Interviewer: The target is the cyanophage baseplate Pam3 plug gp18 domain-containing protein: MAILGNIDINTFTKIYEIELSQEPNQSFDMYLGDDSFKFDIRTYAGNQTRINIKANDEVIVNYAPVNTAMVNLNYFSNFKKGAFFFWQNENKIIENPNFENFGNGLKLYYGSF

The starting antibody Fv, numbered sequentially along its heavy (H:) and light (L:) chains, is: VH: QVQLVQSGAEVKKPGSSVKVSCKASGGSIRDYVISWVRQAPGQGLEWMGWIIPFLDLTNYAQKFQGRVIITADESSNTAYMELNSLKSEDTAVYYCAKEPSDLELVSGGTSDLNEGIWGQGTMVTVSS VL: DIVLTQTPLSLPVSLGDQASISCRSSQSLLHSNGNTYLHWYLQKPGQSPKLLIYKVSNRASGVPDRFSGSGSGTDFTLKISRVEAEDLGVYFCSQFNLSTPQTFGAGTKLELK

Modelled complex:
Amino acid sequence: MAILGNIDINTFTKIYEIELSQEPNQSFDMYLGDDSFKFDIRTYAGNQTRINIKANDEVIVNYAPVNTAMVNLNYFSNFKKGAFFFWQNENKIIENPNFENFGNGLKLYYGSF
Amino acid sequence: QVQLVQSGAEVKKPGSSVKVSCKASGGSIRDYVISWVRQAPGQGLEWMGWIIPFLDLTNYAQKFQGRVIITADESSNTAYMELNSLKSEDTAVYYCAKEPSDLELVSGGTSDLNEGIWGQGTMVTVSS
Amino acid sequence: DIVLTQTPLSLPVSLGDQASISCRSSQSLLHSNGNTYLHWYLQKPGQSPKLLIYKVSNRASGVPDRFSGSGSGTDFTLKISRVEAEDLGVYFCSQFNLSTPQTFGAGTKLELK
Repeated sequence: MAILGNIDINTFTKIYEIELSQEPNQSFDMYLGDDSFKFDIRTYAGNQTRINIKANDEVIVNYAPVNTAMVNLNYFSNFKKGAFFFWQNENKIIENPNFENFGNGLKLYYGSF
Repeated sequence: QVQLVQSGAEVKKPGSSVKVSCKASGGSIRDYVISWVRQAPGQGLEWMGWIIPFLDLTNYAQKFQGRVIITADESSNTAYMELNSLKSEDTAVYYCAKEPSDLELVSGGTSDLNEGIWGQGTMVTVSS
Repeated sequence: DIVLTQTPLSLPVSLGDQASISCRSSQSLLHSNGNTYLHWYLQKPGQSPKLLIYKVSNRASGVPDRFSGSGSGTDFTLKISRVEAEDLGVYFCSQFNLSTPQTFGAGTKLELK
């Protein structure tokens, strides 16, 4: 149970919850630990919501689709200090995850190593 | 200082259900890993499952899968364990416990204590 | 499941004695993150278990320095340098790290001769 999708929560020292509004398009900045992150969330036709993340001004997630599978969004990036992932409540099936689910069954997390 | 206070003893008939509460004080239950462990009279300790309310994530021991439901209510700062389809062998003291953990769950307000704390226990007796 | 085997099951002592309790696991408790998730508890009659030692050798708050833990891999030891009356009870080892079902040793009863 500690390994869901390709995330093993035992590898993290801290997990942060990143609050997202239920807006189809949003942008914001924050610090998580010692790193500066910029988030850009855009929604396209068919309620296809995607997320872009920059770590210290370098893109680490390039408009990846919102998903429920607890997958390391920045797995293939050069940023190795932590992992961004979405997670959903297992009591609810979300077939087309999008901005309407933010804070309502779907949350964004950052786990630092 | 963190404390876990459990609901009182219960006497139940076979086939019924019991729901034991575990109220935290001195900290936020949202930030804890809460385990439920039972101890039958004269027996050792048996893990039933855990919940991480911060992640809305539960894990149950295979023996109890399908019979146990572990939940948490952040507004009352209380975790719950419900055990269904009770049998006489379910007679035990039921404990909630905050486990020692390396993992810091950052929710923006409550310091997490890294040490294990157990509730006082709840005796559940199942008899016909 | 990981089986923890404690020896001895009963340990009669006189006050002031040294005491040593062994816990052996059926597989290594070393996690890939470098930590070893082996813990020790004391349960006095009519009371809930209380944590003594976490992650092999770290004393919990308020635990006297006469208690020490050691070991690695599969073999672990709890030592009490000078047994006091308040130390009597049942000692359990436990393994817990979120990745595996938590398990407990059968217990070692520390009792007066």

Designer: All structures and binding effects here are model predictions, not experimental findings.

Interviewer: What does L:S99→K do in CDR-L3, where the serine hydrogen-bonds to the target's N10?

Designer: It is predicted to impair binding. The lysine forms a salt bridge with D8 and rests against N10, but the hydrogen bond disappears, as do several CDR-H2 contacts. The new charge pair apparently cannot repay those losses.

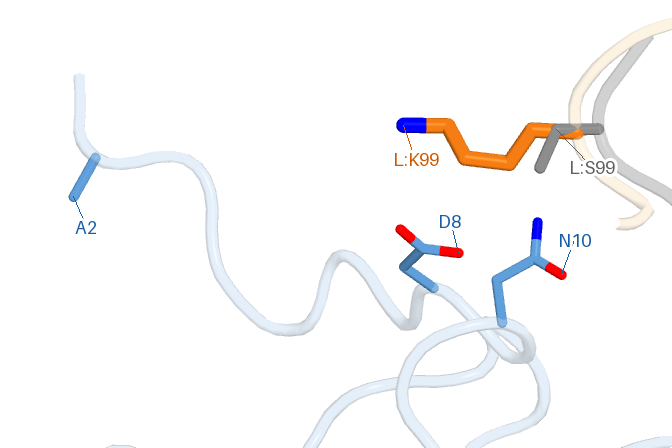
L:S99→K near target A2, D8 and N10, with the old side chain gray, the new one orange and target residues blue. Here and below, any dashes link polar atoms that lie close in one sampled model; a bond that most other predictions lack is treated as absent in the text.

Interviewer: And H:S28→T + H:N59→F? H:S28 in CDR-H1 has no stable contact, while H:N59 in CDR-H2 lies against M1.

Designer: This mutant is predicted to bind better and becomes the current lead. H:T28 stays off the target, H:F59 covers M1 and A2, and H:F54 gains contact with Y16. A ring plausibly suits the nonpolar N-terminal side chains, though neither mutation is tested alone.

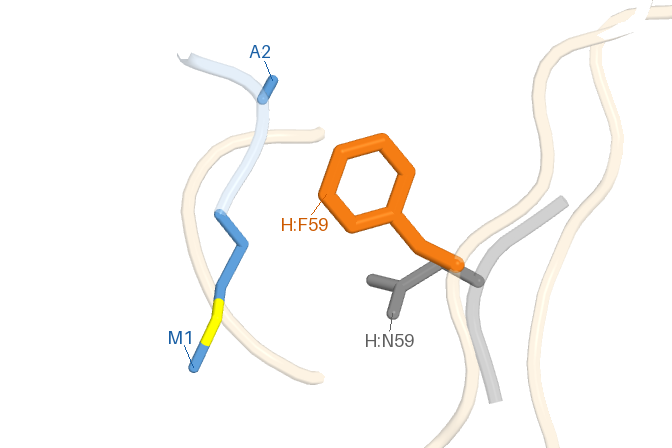
H:N59→F beside target M1 and A2.

Interviewer: H:F59→I + H:L103→D replaces that ring, along with a CDR-H3 leucine touching F12, T13, K14 and I15. How does it fare?

Designer: It is far inferior by the score, with no reliable binding pose. Burying a carboxylate near F12 and I15 could be costly, but H:I59 may contribute too.

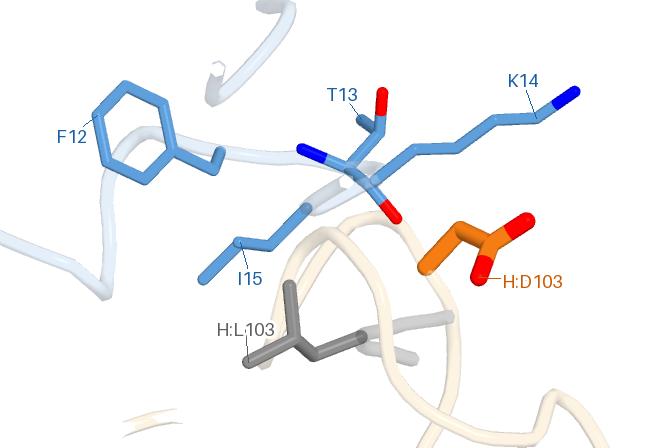
H:L103→D overlaid on the current lead's pose, with target F12, T13, K14 and I15.

Interviewer: What about H:E104→I + L:N97→H? The CDR-H3 glutamate touches K14 and pairs its backbone with those of T13 and I15. The CDR-L3 asparagine only grazes N10.

Designer: The pair is predicted to impair binding severely. H:I104 keeps the same contacts and L:H97 settles against N10, while CDR-H2 loses contacts with I15, Y16 and N89. Removing a negative charge beside K14 might matter, but the local contacts offer no clear explanation.

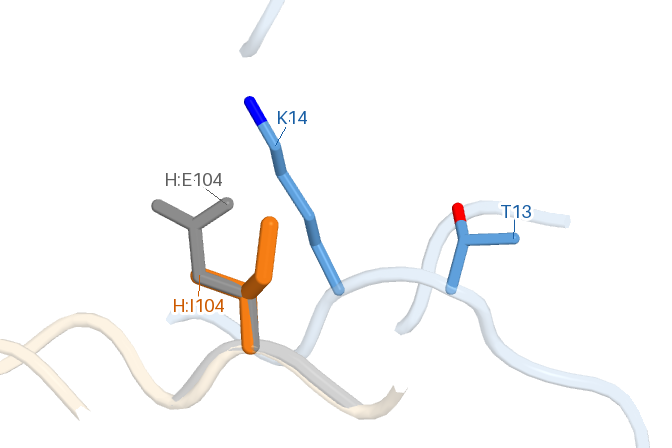
H:E104→I beside target T13 and K14.

Interviewer: In CDR-H2, H:F54 lies against I15, Y16, E17 and Y109, with a backbone hydrogen bond to Y109, and H:L57 meets W87. What comes of H:F54→G + H:L57→Y?

Designer: The mutant is predicted to bind much worse, and its placement is uncertain. Glycine removes a broad packing surface and makes the loop more flexible, which seems a likely cause. The tyrosine's share is unknown.

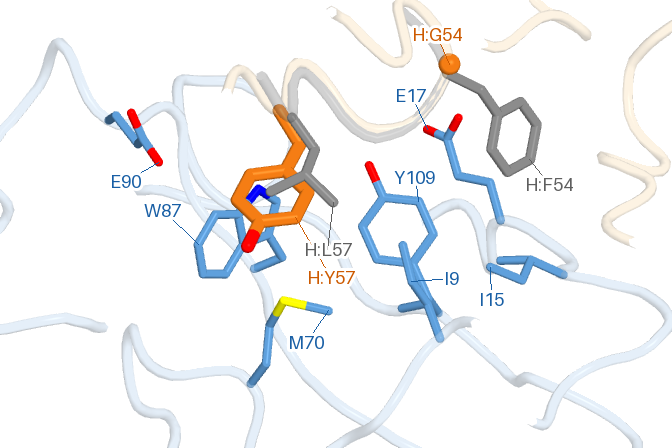
H:F54→G + H:L57→Y near target I15, E17, W87 and Y109.

Interviewer: Take H:I52→V + H:L57→R in the same loop. The isoleucine just brushes I9, and the leucine rests on W87.

Designer: By the score this is far inferior, again without a dependable pose. Arginine brings charge to a nonpolar contact, and the shorter valine might support the loop less well. Either could be responsible.

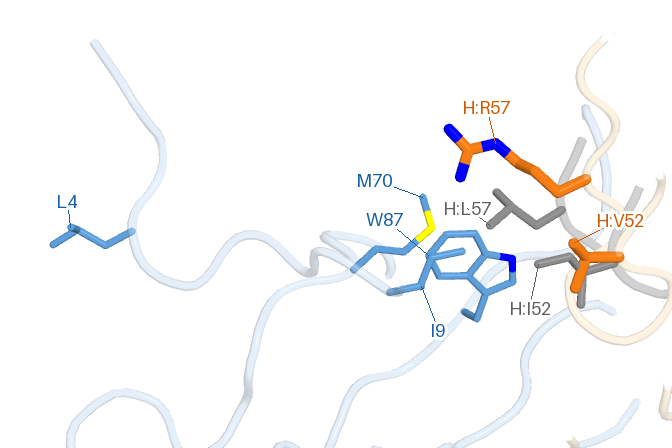
H:I52→V + H:L57→R near target L4, I9, M70 and W87.

Interviewer: In the current lead, L:L98 in CDR-L3 makes only glancing contact with A2 and N10. What does L:L98→F change?

Designer: It is predicted to improve binding and is carried forward. The phenylalanine packs against I9 and N10, with a backbone hydrogen bond to N10. This mutation stands alone, so the gain is its own, probably because the ring fills space that leucine leaves open.

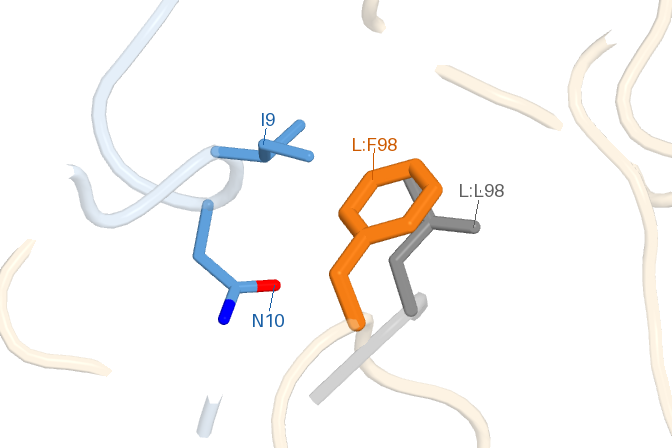
L:L98→F beside target I9 and N10.

Interviewer: How about H:L103→F + H:E104→Y, where the leucine spans F12 through I15 and the glutamate bonds to the strand's backbone beside K14?

Designer: Predicted binding is much worse. H:F103 reaches I9 but leaves K14, and H:Y104 keeps the backbone bonds and adds packing against T13. Meanwhile, H:F54 stops packing against Y16 and Y109. The two rings may nudge the neighboring loop out of place.

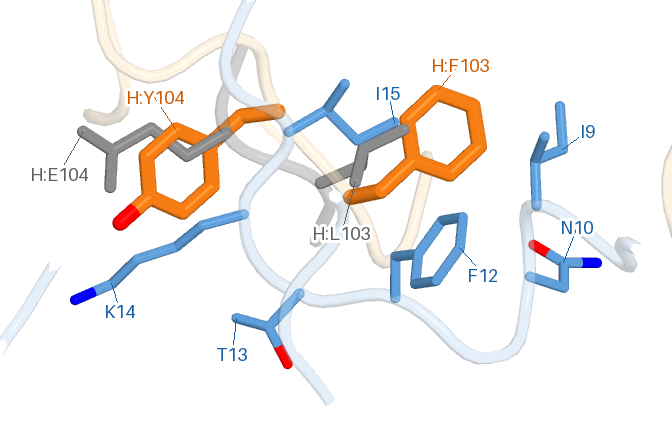
H:L103→F + H:E104→Y with target I9, N10 and F12 through I15.

Interviewer: H:L55 in CDR-H2 touches I15 and Y109 and has a backbone hydrogen bond to W87. H:L57 now contacts M70 and W87. What happens with H:L55→I + H:L57→R?

Designer: Together they are predicted to impair binding greatly. H:I55 trades I15 for I9, and H:R57 gives up M70 while forming a salt bridge with E90. Another bridge appears between H:E104 and K14. I suspect that exposed charge pairs, which compete with water, cannot replace the original nonpolar fit.

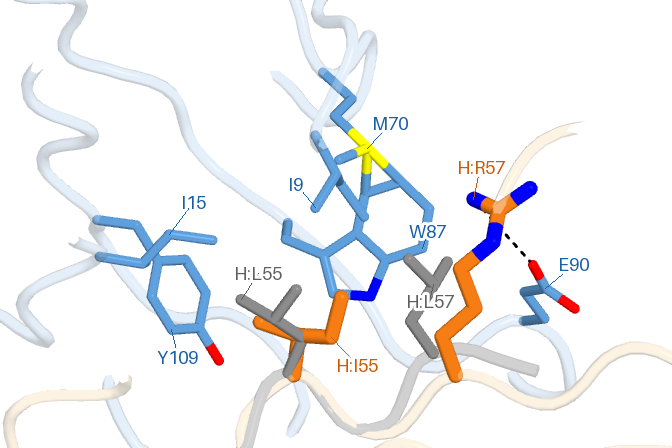
H:L55→I + H:L57→R near target I9, I15, M70, W87, E90 and Y109.

Interviewer: And H:L103→P + L:S99→Y, changing the leucine along F12 through I15 and the serine bonded to N10?

Designer: That mutant is far inferior by the score and yields no trustworthy pose. Proline could distort the backbone next to H:E104's hydrogen bonds, and tyrosine could crowd N10. The two possibilities cannot be separated.

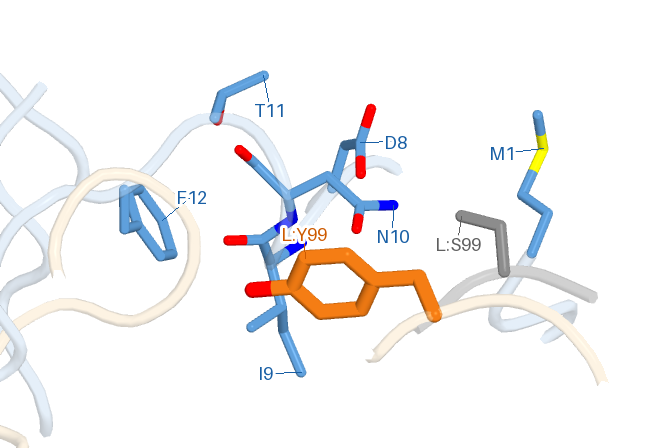
L:S99→Y overlaid on the current lead's pose, with target M1 and D8 through F12.

Interviewer: Consider H:F54→Y + H:L105→F. H:F54 contacts I15, Y16, E17 and Y109, and H:L105 in CDR-H3 contacts I15.

Designer: The combination is predicted to bind better, making it the current lead. H:Y54 retains the ring's contacts and adds hydrogen bonds to the backbone of I15 and E17. H:F105 stays on I15, though H:F59 loses A2. A hydroxyl that satisfies backbone groups is an appealing explanation, but the larger H:F105 may also help.

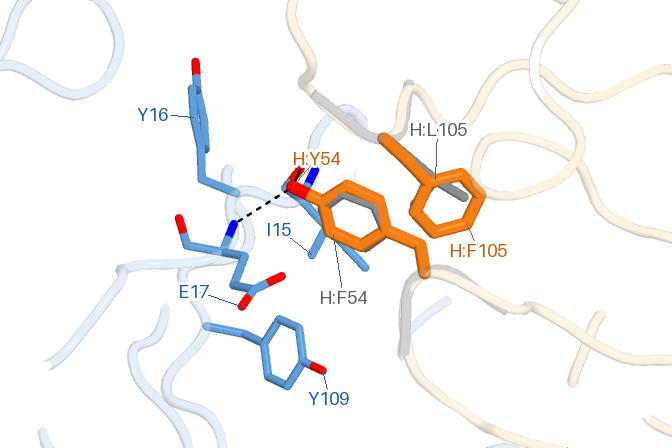
H:F54→Y + H:L105→F with target I15, Y16, E17 and Y109.

Interviewer: What if H:Y54→H alone replaces that tyrosine, with its packing and its hydrogen bonds to I15, E17 and Y109?

Designer: Binding is predicted to be far worse. Histidine holds no lasting contact, the pose shifts, and the salt bridge from H:R30 to E17 breaks. Its smaller, more polar ring seems unable to anchor the loop as phenylalanine and tyrosine do.

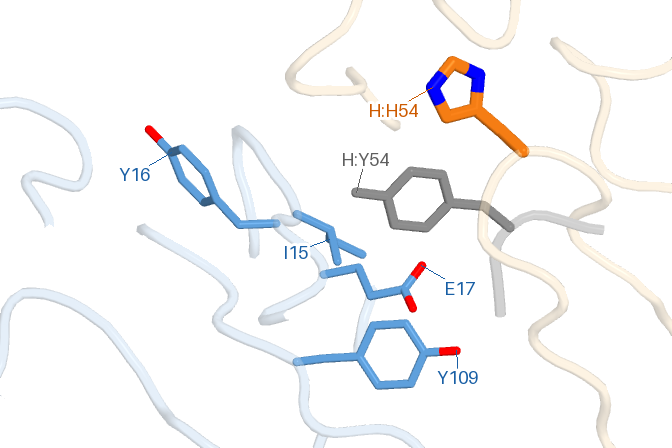
H:Y54→H near target I15, Y16, E17 and Y109.

Interviewer: How does H:L103→Y + L:N33→V turn out? The leucine still spans F12 through I15, and the CDR-L1 asparagine scarcely reaches N10.

Designer: The score places it far below the current lead. H:Y103 gains I9 but loses F12 and K14, and L:V33 meets T11. H:L55 also leaves I15, and H:L57 leaves M70. As with H:F103, a ring here may disturb CDR-H2, although both come with a second mutation.

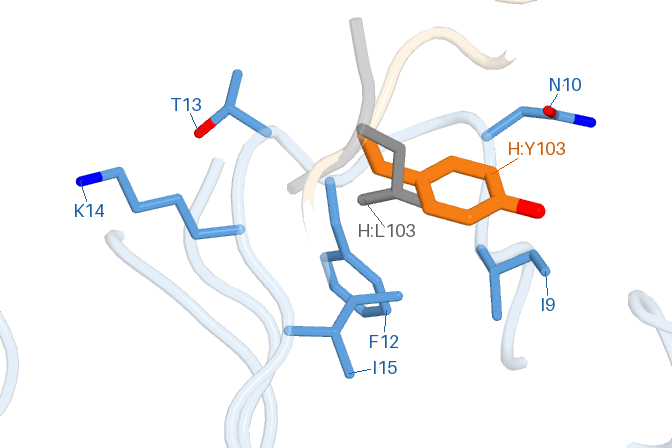
H:L103→Y with target I9, N10 and F12 through I15.

Interviewer: What of H:L103→I + L:F98→Y? It changes the same leucine, plus the phenylalanine that now packs against A2, I9 and N10, with backbone hydrogen bonds to A2 and N10.

Designer: Predicted binding is essentially unchanged, so the current lead stays. H:I103 touches only I9 and I15, while L:Y98 keeps I9 and N10 but loses A2. Unless the effects cancel, this suggests that size and nonpolar character at H:103 matter more than the exact contacts.

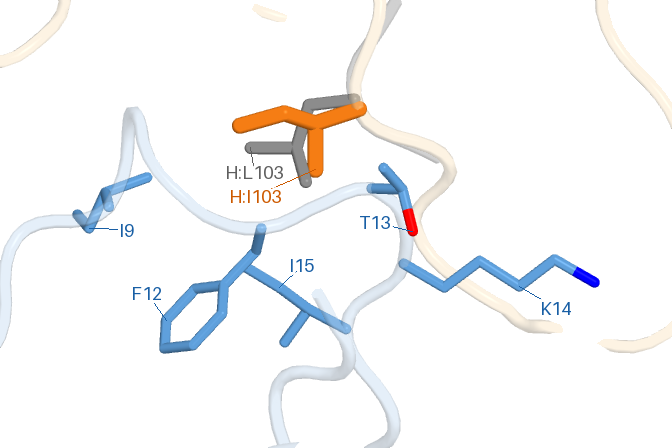
H:L103→I with target I9 and F12 through I15.

Interviewer: And H:Y54→F + L:F98→V, with the tyrosine bonded to the I15 and E17 backbone and the phenylalanine covering A2, I9 and N10?

Designer: This mutant is inferior by the score. H:F54 keeps its packing but lacks the hydroxyl's bonds, and L:V98 touches only I9. A new hydrogen bond from L:H31 to D8 apparently does not compensate. Both losses fit the earlier gains, but their shares are unresolved.

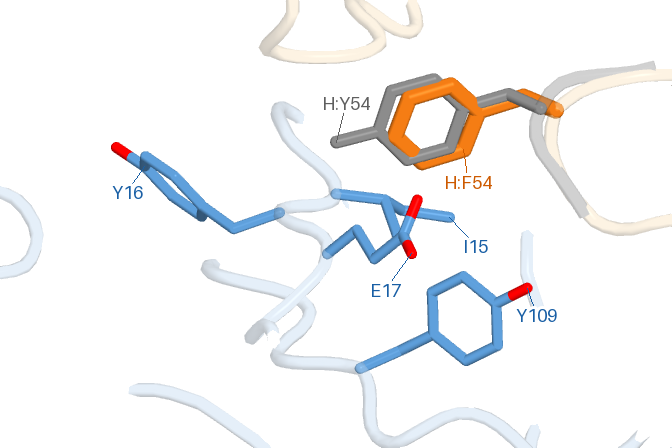
H:Y54→F beside target I15, Y16, E17 and Y109.

Interviewer: What does H:L55→F do, where the leucine sits against I15 and Y109 and its backbone bonds to W87?

Designer: It is predicted to impair binding sharply. The ring keeps those contacts and adds packing against F85 and W87, but H:D56 loses its hydrogen bonds to N89 and H:Y54 leaves Y16. The extra bulk probably displaces its neighbors.

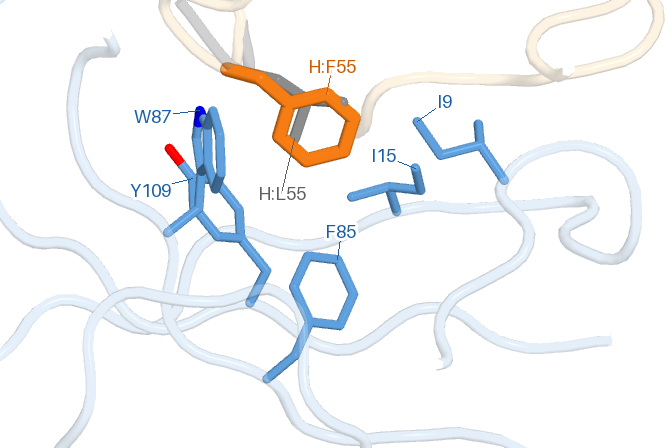
H:L55→F among target I9, I15, F85, W87 and Y109.

Interviewer: Which design is best overall?

Designer: The one carrying H:S28→T + H:N59→F + H:F54→Y + H:L105→F + L:L98→F. It is predicted to bind far better than the start, with a confidently modelled interface.

Its sequence is: VH: QVQLVQSGAEVKKPGSSVKVSCKASGGTIRDYVISWVRQAPGQGLEWMGWIIPYLDLTFYAQKFQGRVIITADESSNTAYMELNSLKSEDTAVYYCAKEPSDLEFVSGGTSDLNEGIWGQGTMVTVSS VL: DIVLTQTPLSLPVSLGDQASISCRSSQSLLHSNGNTYLHWYLQKPGQSPKLLIYKVSNRASGVPDRFSGSGSGTDFTLKISRVEAEDLGVYFCSQFNFSTPQTFGAGTKLELK

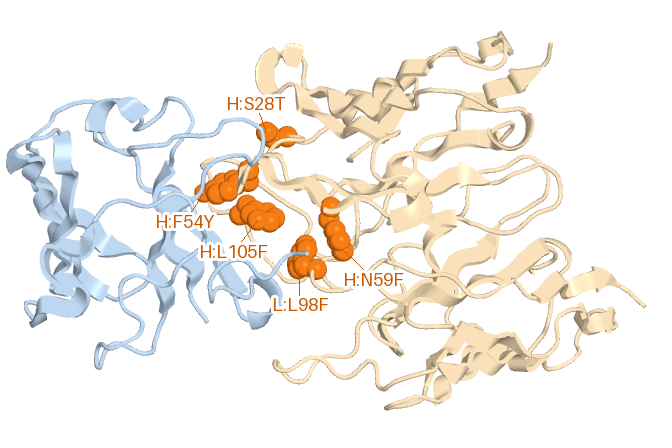
The final complex, with the target pale blue, the binder pale orange and side chains that differ from the start as orange spheres.

Interviewer: What does this target want from a binder?

Designer: The predictions favor backbone pairing with the target's strand, surrounded by closely fitted nonpolar side chains. H:E104 and H:V106 supply that pairing at T13 and I15. Beside them, H:103 suits leucine or perhaps isoleucine, and H:F105 covers I15.

In CDR-H2, they favor a six-membered ring at H:54, probably best as tyrosine, and leucines at H:55 and H:57 against I15, Y109, M70 and W87. H:F59 covers M1. L:98 favors an aromatic ring against I9 and N10. The polar contacts retained are H:R30 with E17, H:D56 with N89 and L:S99 with N10.

The clearest things to avoid are histidine at H:54, phenylalanine at H:55 and lysine at L:99. Rings, aspartate or proline at H:103, arginine or tyrosine at H:57, and replacing H:E104 also look unfavorable, though only paired mutations support that. Throughout, the predictions favor added contacts that leave the neighboring ones largely intact.